The surface covered by this binder lay on a glutathione S-transferase from Pseudomonadota, where several helices and their adjoining loops presented hydrophobic side chains, charged groups and exposed backbone. The binder was a nanobody, numbered here sequentially along its chain. All structures and effects were computed, not measured by experiment.

Target sequence: MADITLYHASPSRSSVTLWMLEELGVPYDIKLLKLSEGDQLKPDYLAINPMGKVPAIKHNDVVITESAAICTYLADAFPEKKLNVPLGDARRGPYLKWLFFGPGCFEPAVIDRAAPRKEEARRAMLGYGDFDTVMNVVAKAVEKGPWILGEQFTAADVVIGSNVRWGTIFKLVPERPEFAAYSARIAARPAAQRAEAKDNELKDK

Starting nanobody: QVQLQESGGGLVQPGGSLRLSCAASGSISSFLAMGWYRQPPGKQREWVATILASGETNYADSVKGRFAISRDNAKNTVYLQMNDLKPEDTAVYYCNAPSWGDASWGQGTQVTVSS

Initially, the binder's CDR3 loop set Trp100 among target Arg13, Phe106, Glu107, Val110, Asn163 and Trp166, while Pro98 rested on target Trp166 and Phe170. CDR1 contributed Leu32, and CDR2 ran along target Arg113 to Pro116. Each step made one or more swaps in the reference, meaning the best design so far.

In step 1, Leu32Arg in CDR1 gave a predicted interface far worse than that of the reference. Leucine had rested against target Ile111, Ala114, Trp166 and Leu172. The variant could not be placed reliably, but a charged group plausibly suited this hydrophobic patch poorly.

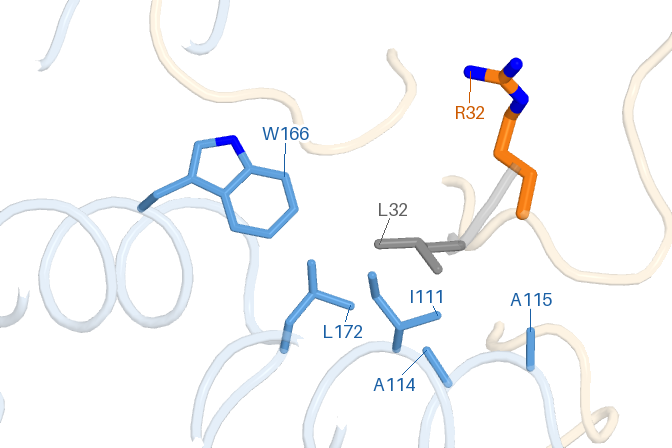
Leu32Arg, laid onto the earlier pose, is shown near target Ile111, Ala114, Trp166 and Leu172, with the old side chain gray, the new one orange and the target's residues blue. In every panel, a dashed line is a polar contact in that particular model; only those that persist from model to model count as bonds in the text.

Step 2 combined Glu56Arg in CDR2 with Gly101Ala in CDR3, and the outcome was a predicted loss of binding. Glutamate had formed a salt bridge with target Arg113, whereas arginine brought like charges together. Ala101 touched target Ser12 without glycine's backbone hydrogen bond, and binder Trp100 lost its hold on target Phe106, Glu107 and Val110. Either swap could have been responsible.

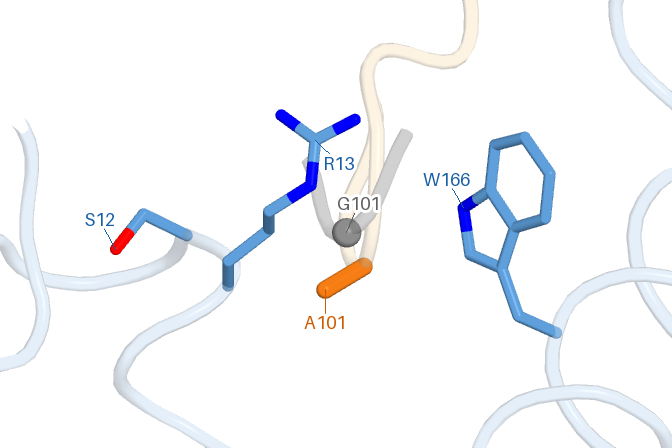
Gly101Ala is shown with target Ser12, Arg13 and Trp166.

The Trp100Arg variant of step 3 was predicted to bind less strongly. Arginine made a salt bridge with target Glu107 and a backbone hydrogen bond with Arg13, but put its charge near Arg13 and gave up most of tryptophan's packing. The new ion pair apparently could not replace a broad aromatic ring.

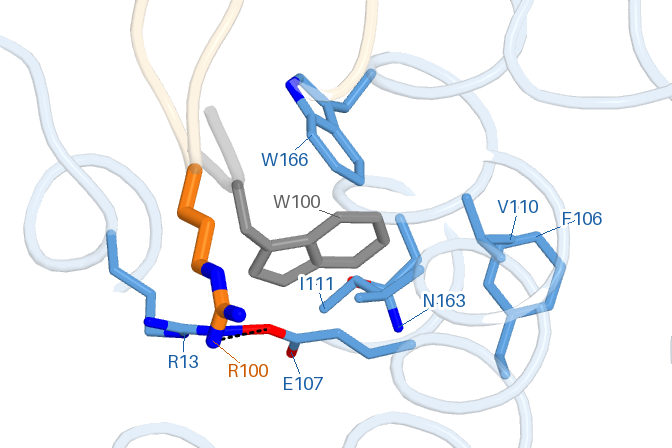
Trp100Arg is shown with target Arg13, Phe106, Glu107, Val110 and Trp166.

Think of step 4, Pro98Leu in CDR3, as a predicted upgrade to binding. Leucine kept proline's contacts with target Trp166 and Phe170 and also reached Leu172, while binder Trp100 gained target Ile111. Better hydrophobic coverage seemingly outweighed contacts lost by binder Leu32 and Asn96. This design became the reference.

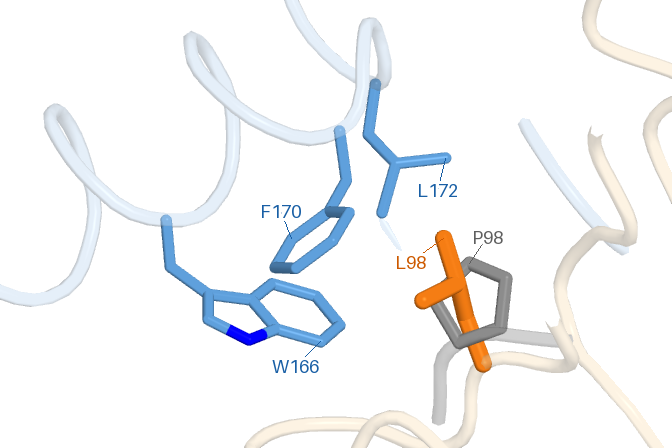
Pro98Leu is shown with target Trp166, Phe170 and Leu172.

For step 5, Trp100Thr with Gly101Ala, the modelled interface was far worse than the reference's. Threonine offered only a backbone hydrogen bond to target Arg13 in place of tryptophan's extensive packing, and Ala101 lost the bond to target Ser12. Removing the ring was the likelier cause, though the swaps were not separated.

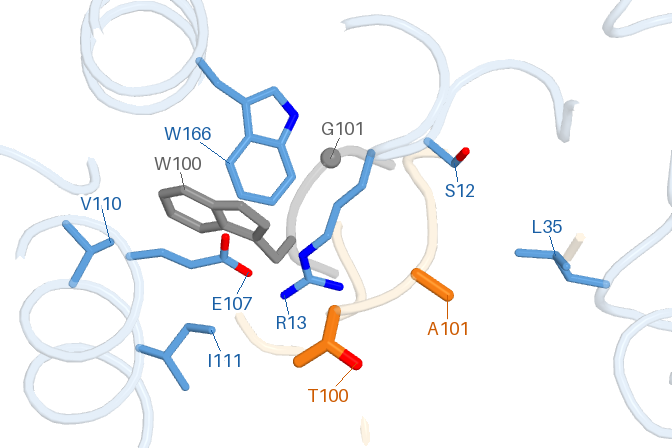
Trp100Thr and Gly101Ala are shown with target Ser12, Arg13, Glu107, Val110 and Trp166.

Step 6 paired Leu52Ser with Ala53Leu in CDR2, and the result was a large predicted loss of binding. Position 52 still touched target Ala114, and position 53 kept its backbone bond to Ala114 and its contact with Ala115. These unchanged contacts did not explain the drop.

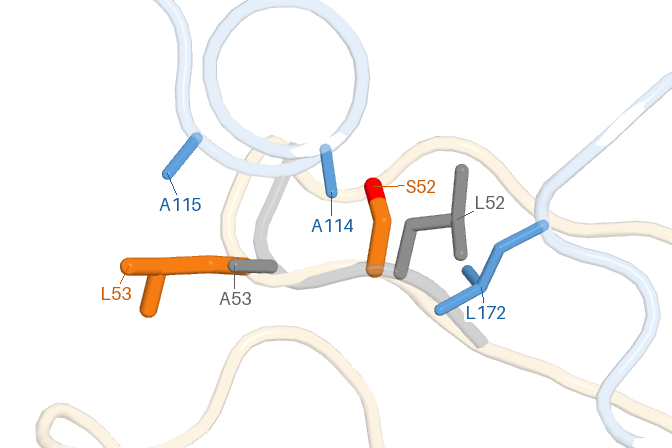
Leu52Ser and Ala53Leu are shown with target Ala114, Ala115 and Leu172.

In step 7, the CDR1 variant Ala33Ile was expected to bind far less strongly. Alanine had only grazed target Leu172, and isoleucine yielded no dependable model of the complex. Perhaps there was no room for a branched side chain.

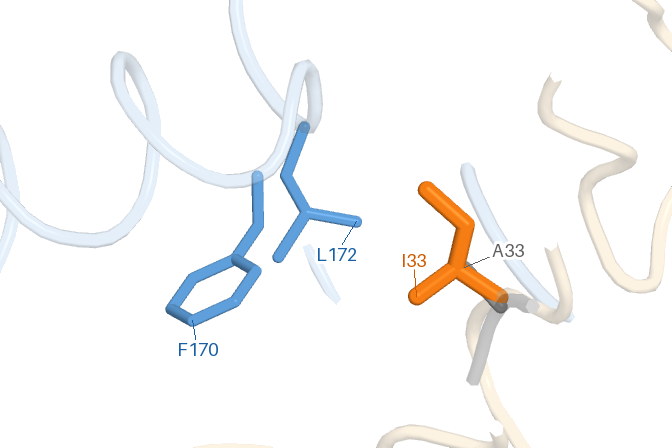
Ala33Ile is shown with target Phe170 and Leu172.

Step 8, Leu32Ile with Glu56Asp, amounted to a neutral edit for predicted binding, and the reference stayed. Isoleucine traded target Ile111 and Ala114 for Trp166, while the shorter aspartate hardly reached target Arg113. Both swaps preserved chemical character, and the salt bridge seemed dispensable in this combination.

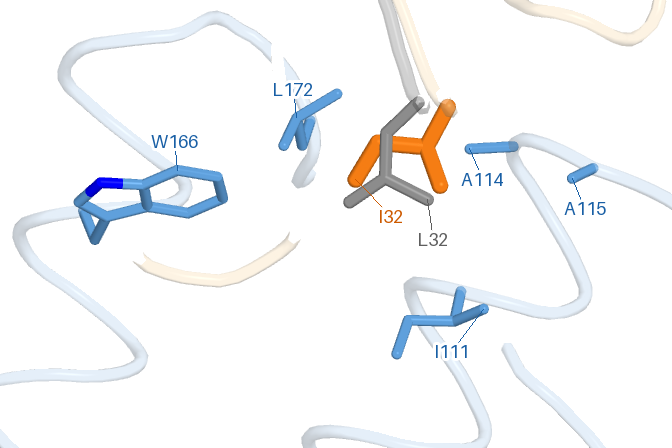
Leu32Ile is shown with target Ile111, Ala114, Trp166 and Leu172.

With Leu52Ile in step 9, the computed interface was far worse than that of the reference. Both isomers lay against target Ala114, so the contacts offered no explanation. Hydrophobicity alone was apparently insufficient here, and leucine's particular shape may have mattered.

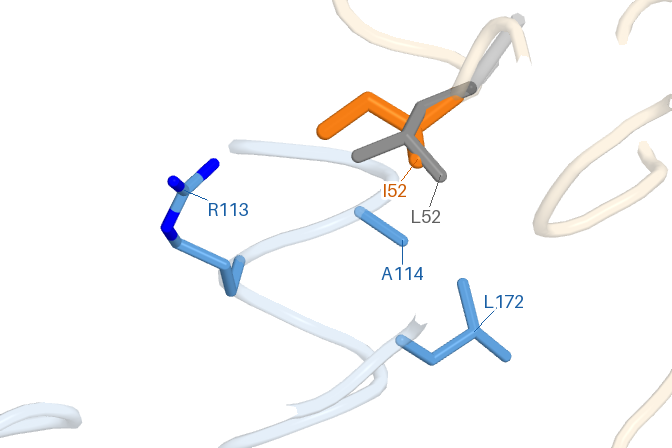
Leu52Ile is shown with target Arg113, Ala114 and Leu172.

The outcome of step 10, Leu32Gln with Asp102Tyr in CDR3, was a large predicted loss of binding. Leucine had packed against target Ile111 and Ala114, and aspartate had brushed target Pro11 and Trp166. The variant's placement was uncertain. A polar residue at 32 echoed step 1, but the bulky tyrosine could also have contributed.

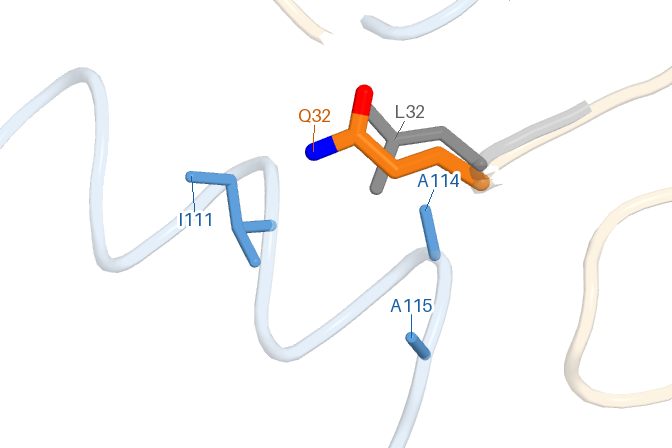
Leu32Gln is shown with target Ile111, Ala114 and Ala115.

Step 11 joined Leu52Arg to Leu98Pro, and this variant was predicted to bind less strongly. Arginine kept target Ala114 and added Leu172 and a hydrogen bond to the Lys171 backbone. Proline gave up target Leu172, binder Trp100 lost target Ile111, and hydrogen bonds shifted along CDR3. Undoing step 4 could account for the decline, leaving arginine's own effect unclear.

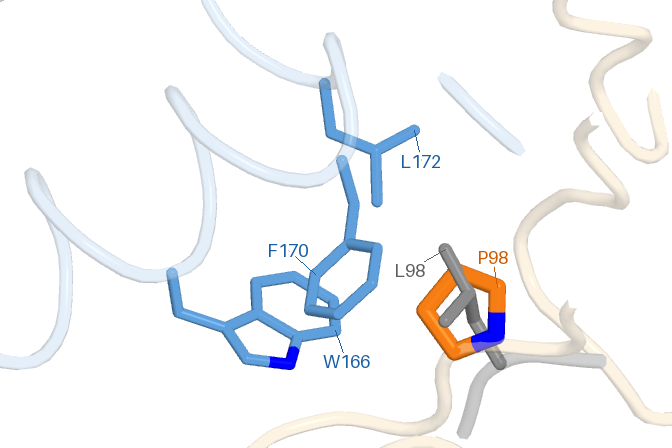
Leu98Pro is shown with target Trp166, Phe170 and Leu172.

Think of step 12, Asn58Gln in CDR2 with Gly101Met, as an expected upgrade to binding. Asparagine had made no lasting contact, but the longer glutamine hydrogen-bonded to the backbone of target Lys171. Methionine kept glycine's backbone bond to target Ser12 and laid its flexible side chain against Ser12, Arg13 and Trp166. Either addition could have helped, and both entered the reference.

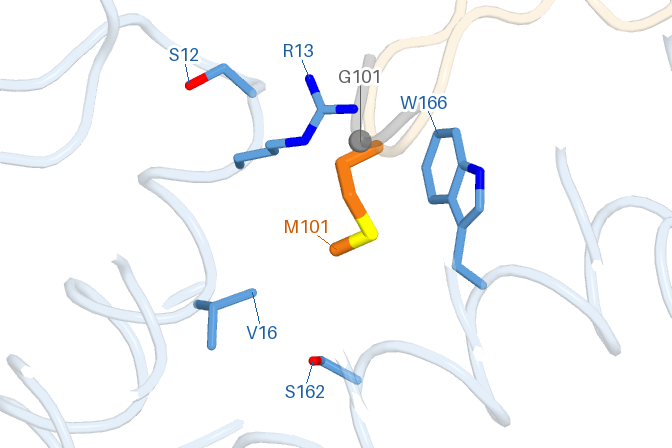
Gly101Met is shown with target Ser12, Arg13, Val16, Ser162 and Trp166.

For step 13, Leu98Val with Asp102Ser, the predicted interface was better than the reference's. Leu98 had by then been packing only against target Phe170, whereas valine met both Trp166 and Phe170. Serine turned aspartate's glancing contact into a hydrogen bond with the backbone of target Pro11. Binder Leu32, Thr50 and Leu52 also gained contacts, suggesting that the smaller residues allowed a closer fit. Both swaps were carried forward.

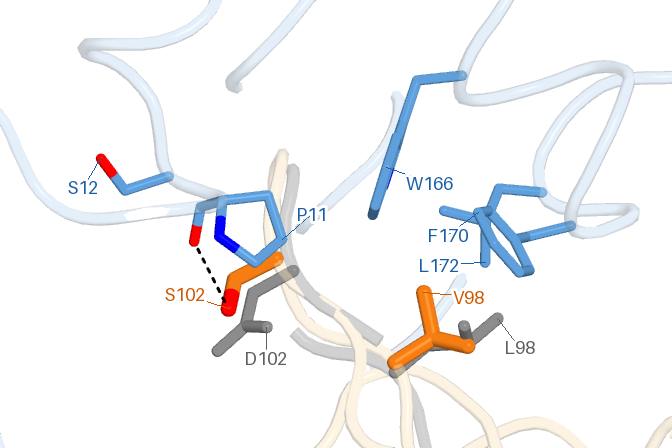
Leu98Val and Asp102Ser are shown with target Pro11, Ser12, Trp166 and Phe170.

Step 14 combined Glu56Gly with Met101Gly, and the outcome was a modelled loss of binding. The salt bridge to target Arg113 vanished, as did binder Leu52's contact with that residue. Gly101 retained the backbone bond to target Ser12 but none of methionine's packing. Both removals plausibly cost something.

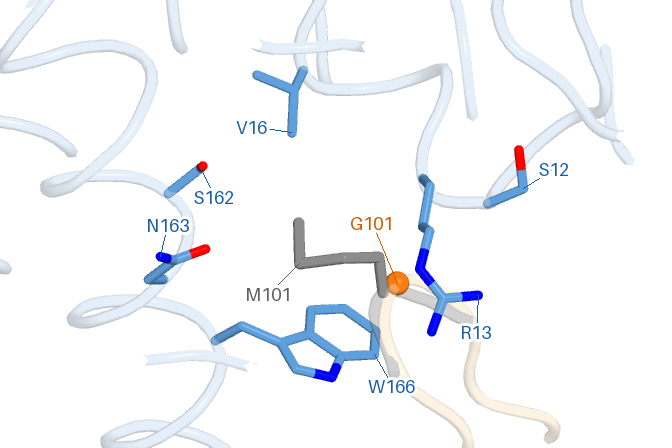
Met101Gly is shown with target Ser12, Arg13, Ser162 and Trp166.

The variant of step 15, Thr50Glu in CDR2 with Met101Tyr, was computed to bind less strongly. Glutamate touched target Lys171 as threonine had, without forming a salt bridge. Tyrosine kept methionine's contacts and added target Val16 and hydrogen bonds to Ser162 and Asn163, but binder Ser102 lost its bond to target Pro11. An unpaired charge or a rigid ring may have offset the extra contacts.

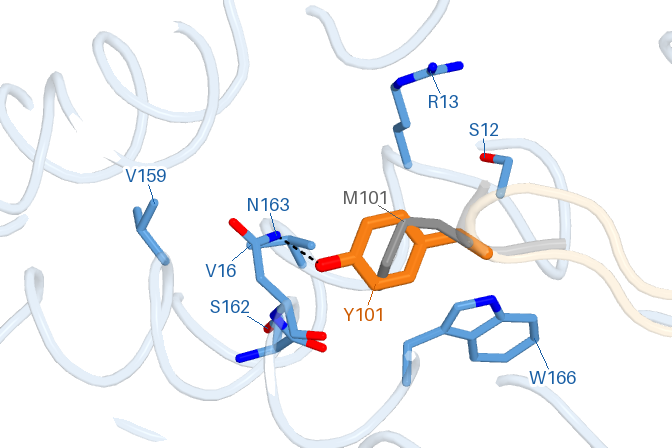
Met101Tyr is shown with target Ser12, Arg13, Val16, Ser162, Asn163 and Trp166.

Step 16, Leu32Phe with Ser54Arg in CDR2, amounted to a large downgrade to predicted binding. Phenylalanine kept target Ile111 and Ala114 but lost Leu172. Arginine preserved serine's contacts with target Ala114 and Pro116 and bonded to the Arg113 backbone, yet placed its charge beside that residue's. Binder Leu52 lost its packing and Trp100 lost target Ile111, suggesting disruption by bulk, repulsion or both.

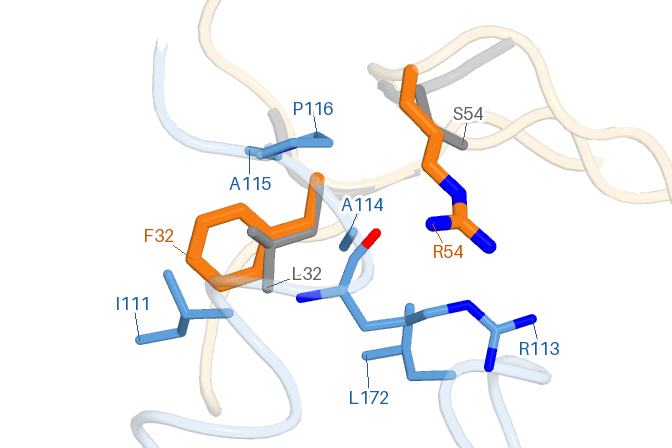
Leu32Phe and Ser54Arg are shown with target Ile111, Arg113, Ala114, Pro116 and Leu172.

The best design overall came from step 13 and differed from the start by Asn58Gln, Pro98Val, Gly101Met and Asp102Ser. Its interface was confidently modelled and predicted to be far better than the original.

Final nanobody: QVQLQESGGGLVQPGGSLRLSCAASGSISSFLAMGWYRQPPGKQREWVATILASGETQYADSVKGRFAISRDNAKNTVYLQMNDLKPEDTAVYYCNAVSWMSASWGQGTQVTVSS

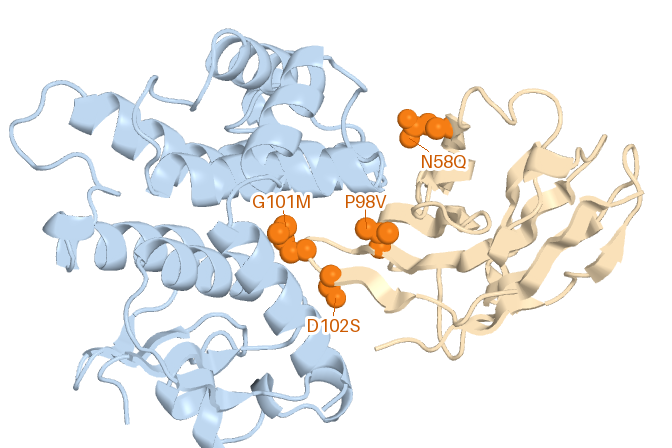
The final complex is shown with the target pale blue, the binder pale orange and the side chains that differ from the start as orange spheres.

For this target, the predictions favored a hydrophobic core built on CDR3: tryptophan at binder position 100 among target Phe106, Glu107, Val110 and Trp166, an aliphatic residue at 98 against target Trp166 and Phe170, and methionine at 101 beside target Ser12 and Arg13. They also favored leucine or possibly isoleucine at binder position 32, alanine at 33, and leucine at 52 against target Ala114.

Around that core, the preferred design bonded to the target's backbone through binder Ala53, Ser54, Gln58 and Ser102, and paired binder Glu56 with target Arg113, although these contributions were not isolated. The changes to avoid, as far as the models showed, were positive charge near target Arg13 or Arg113, polar residues at binder position 32, extra bulk at 33, isoleucine at 52, and loss of the ring at 100.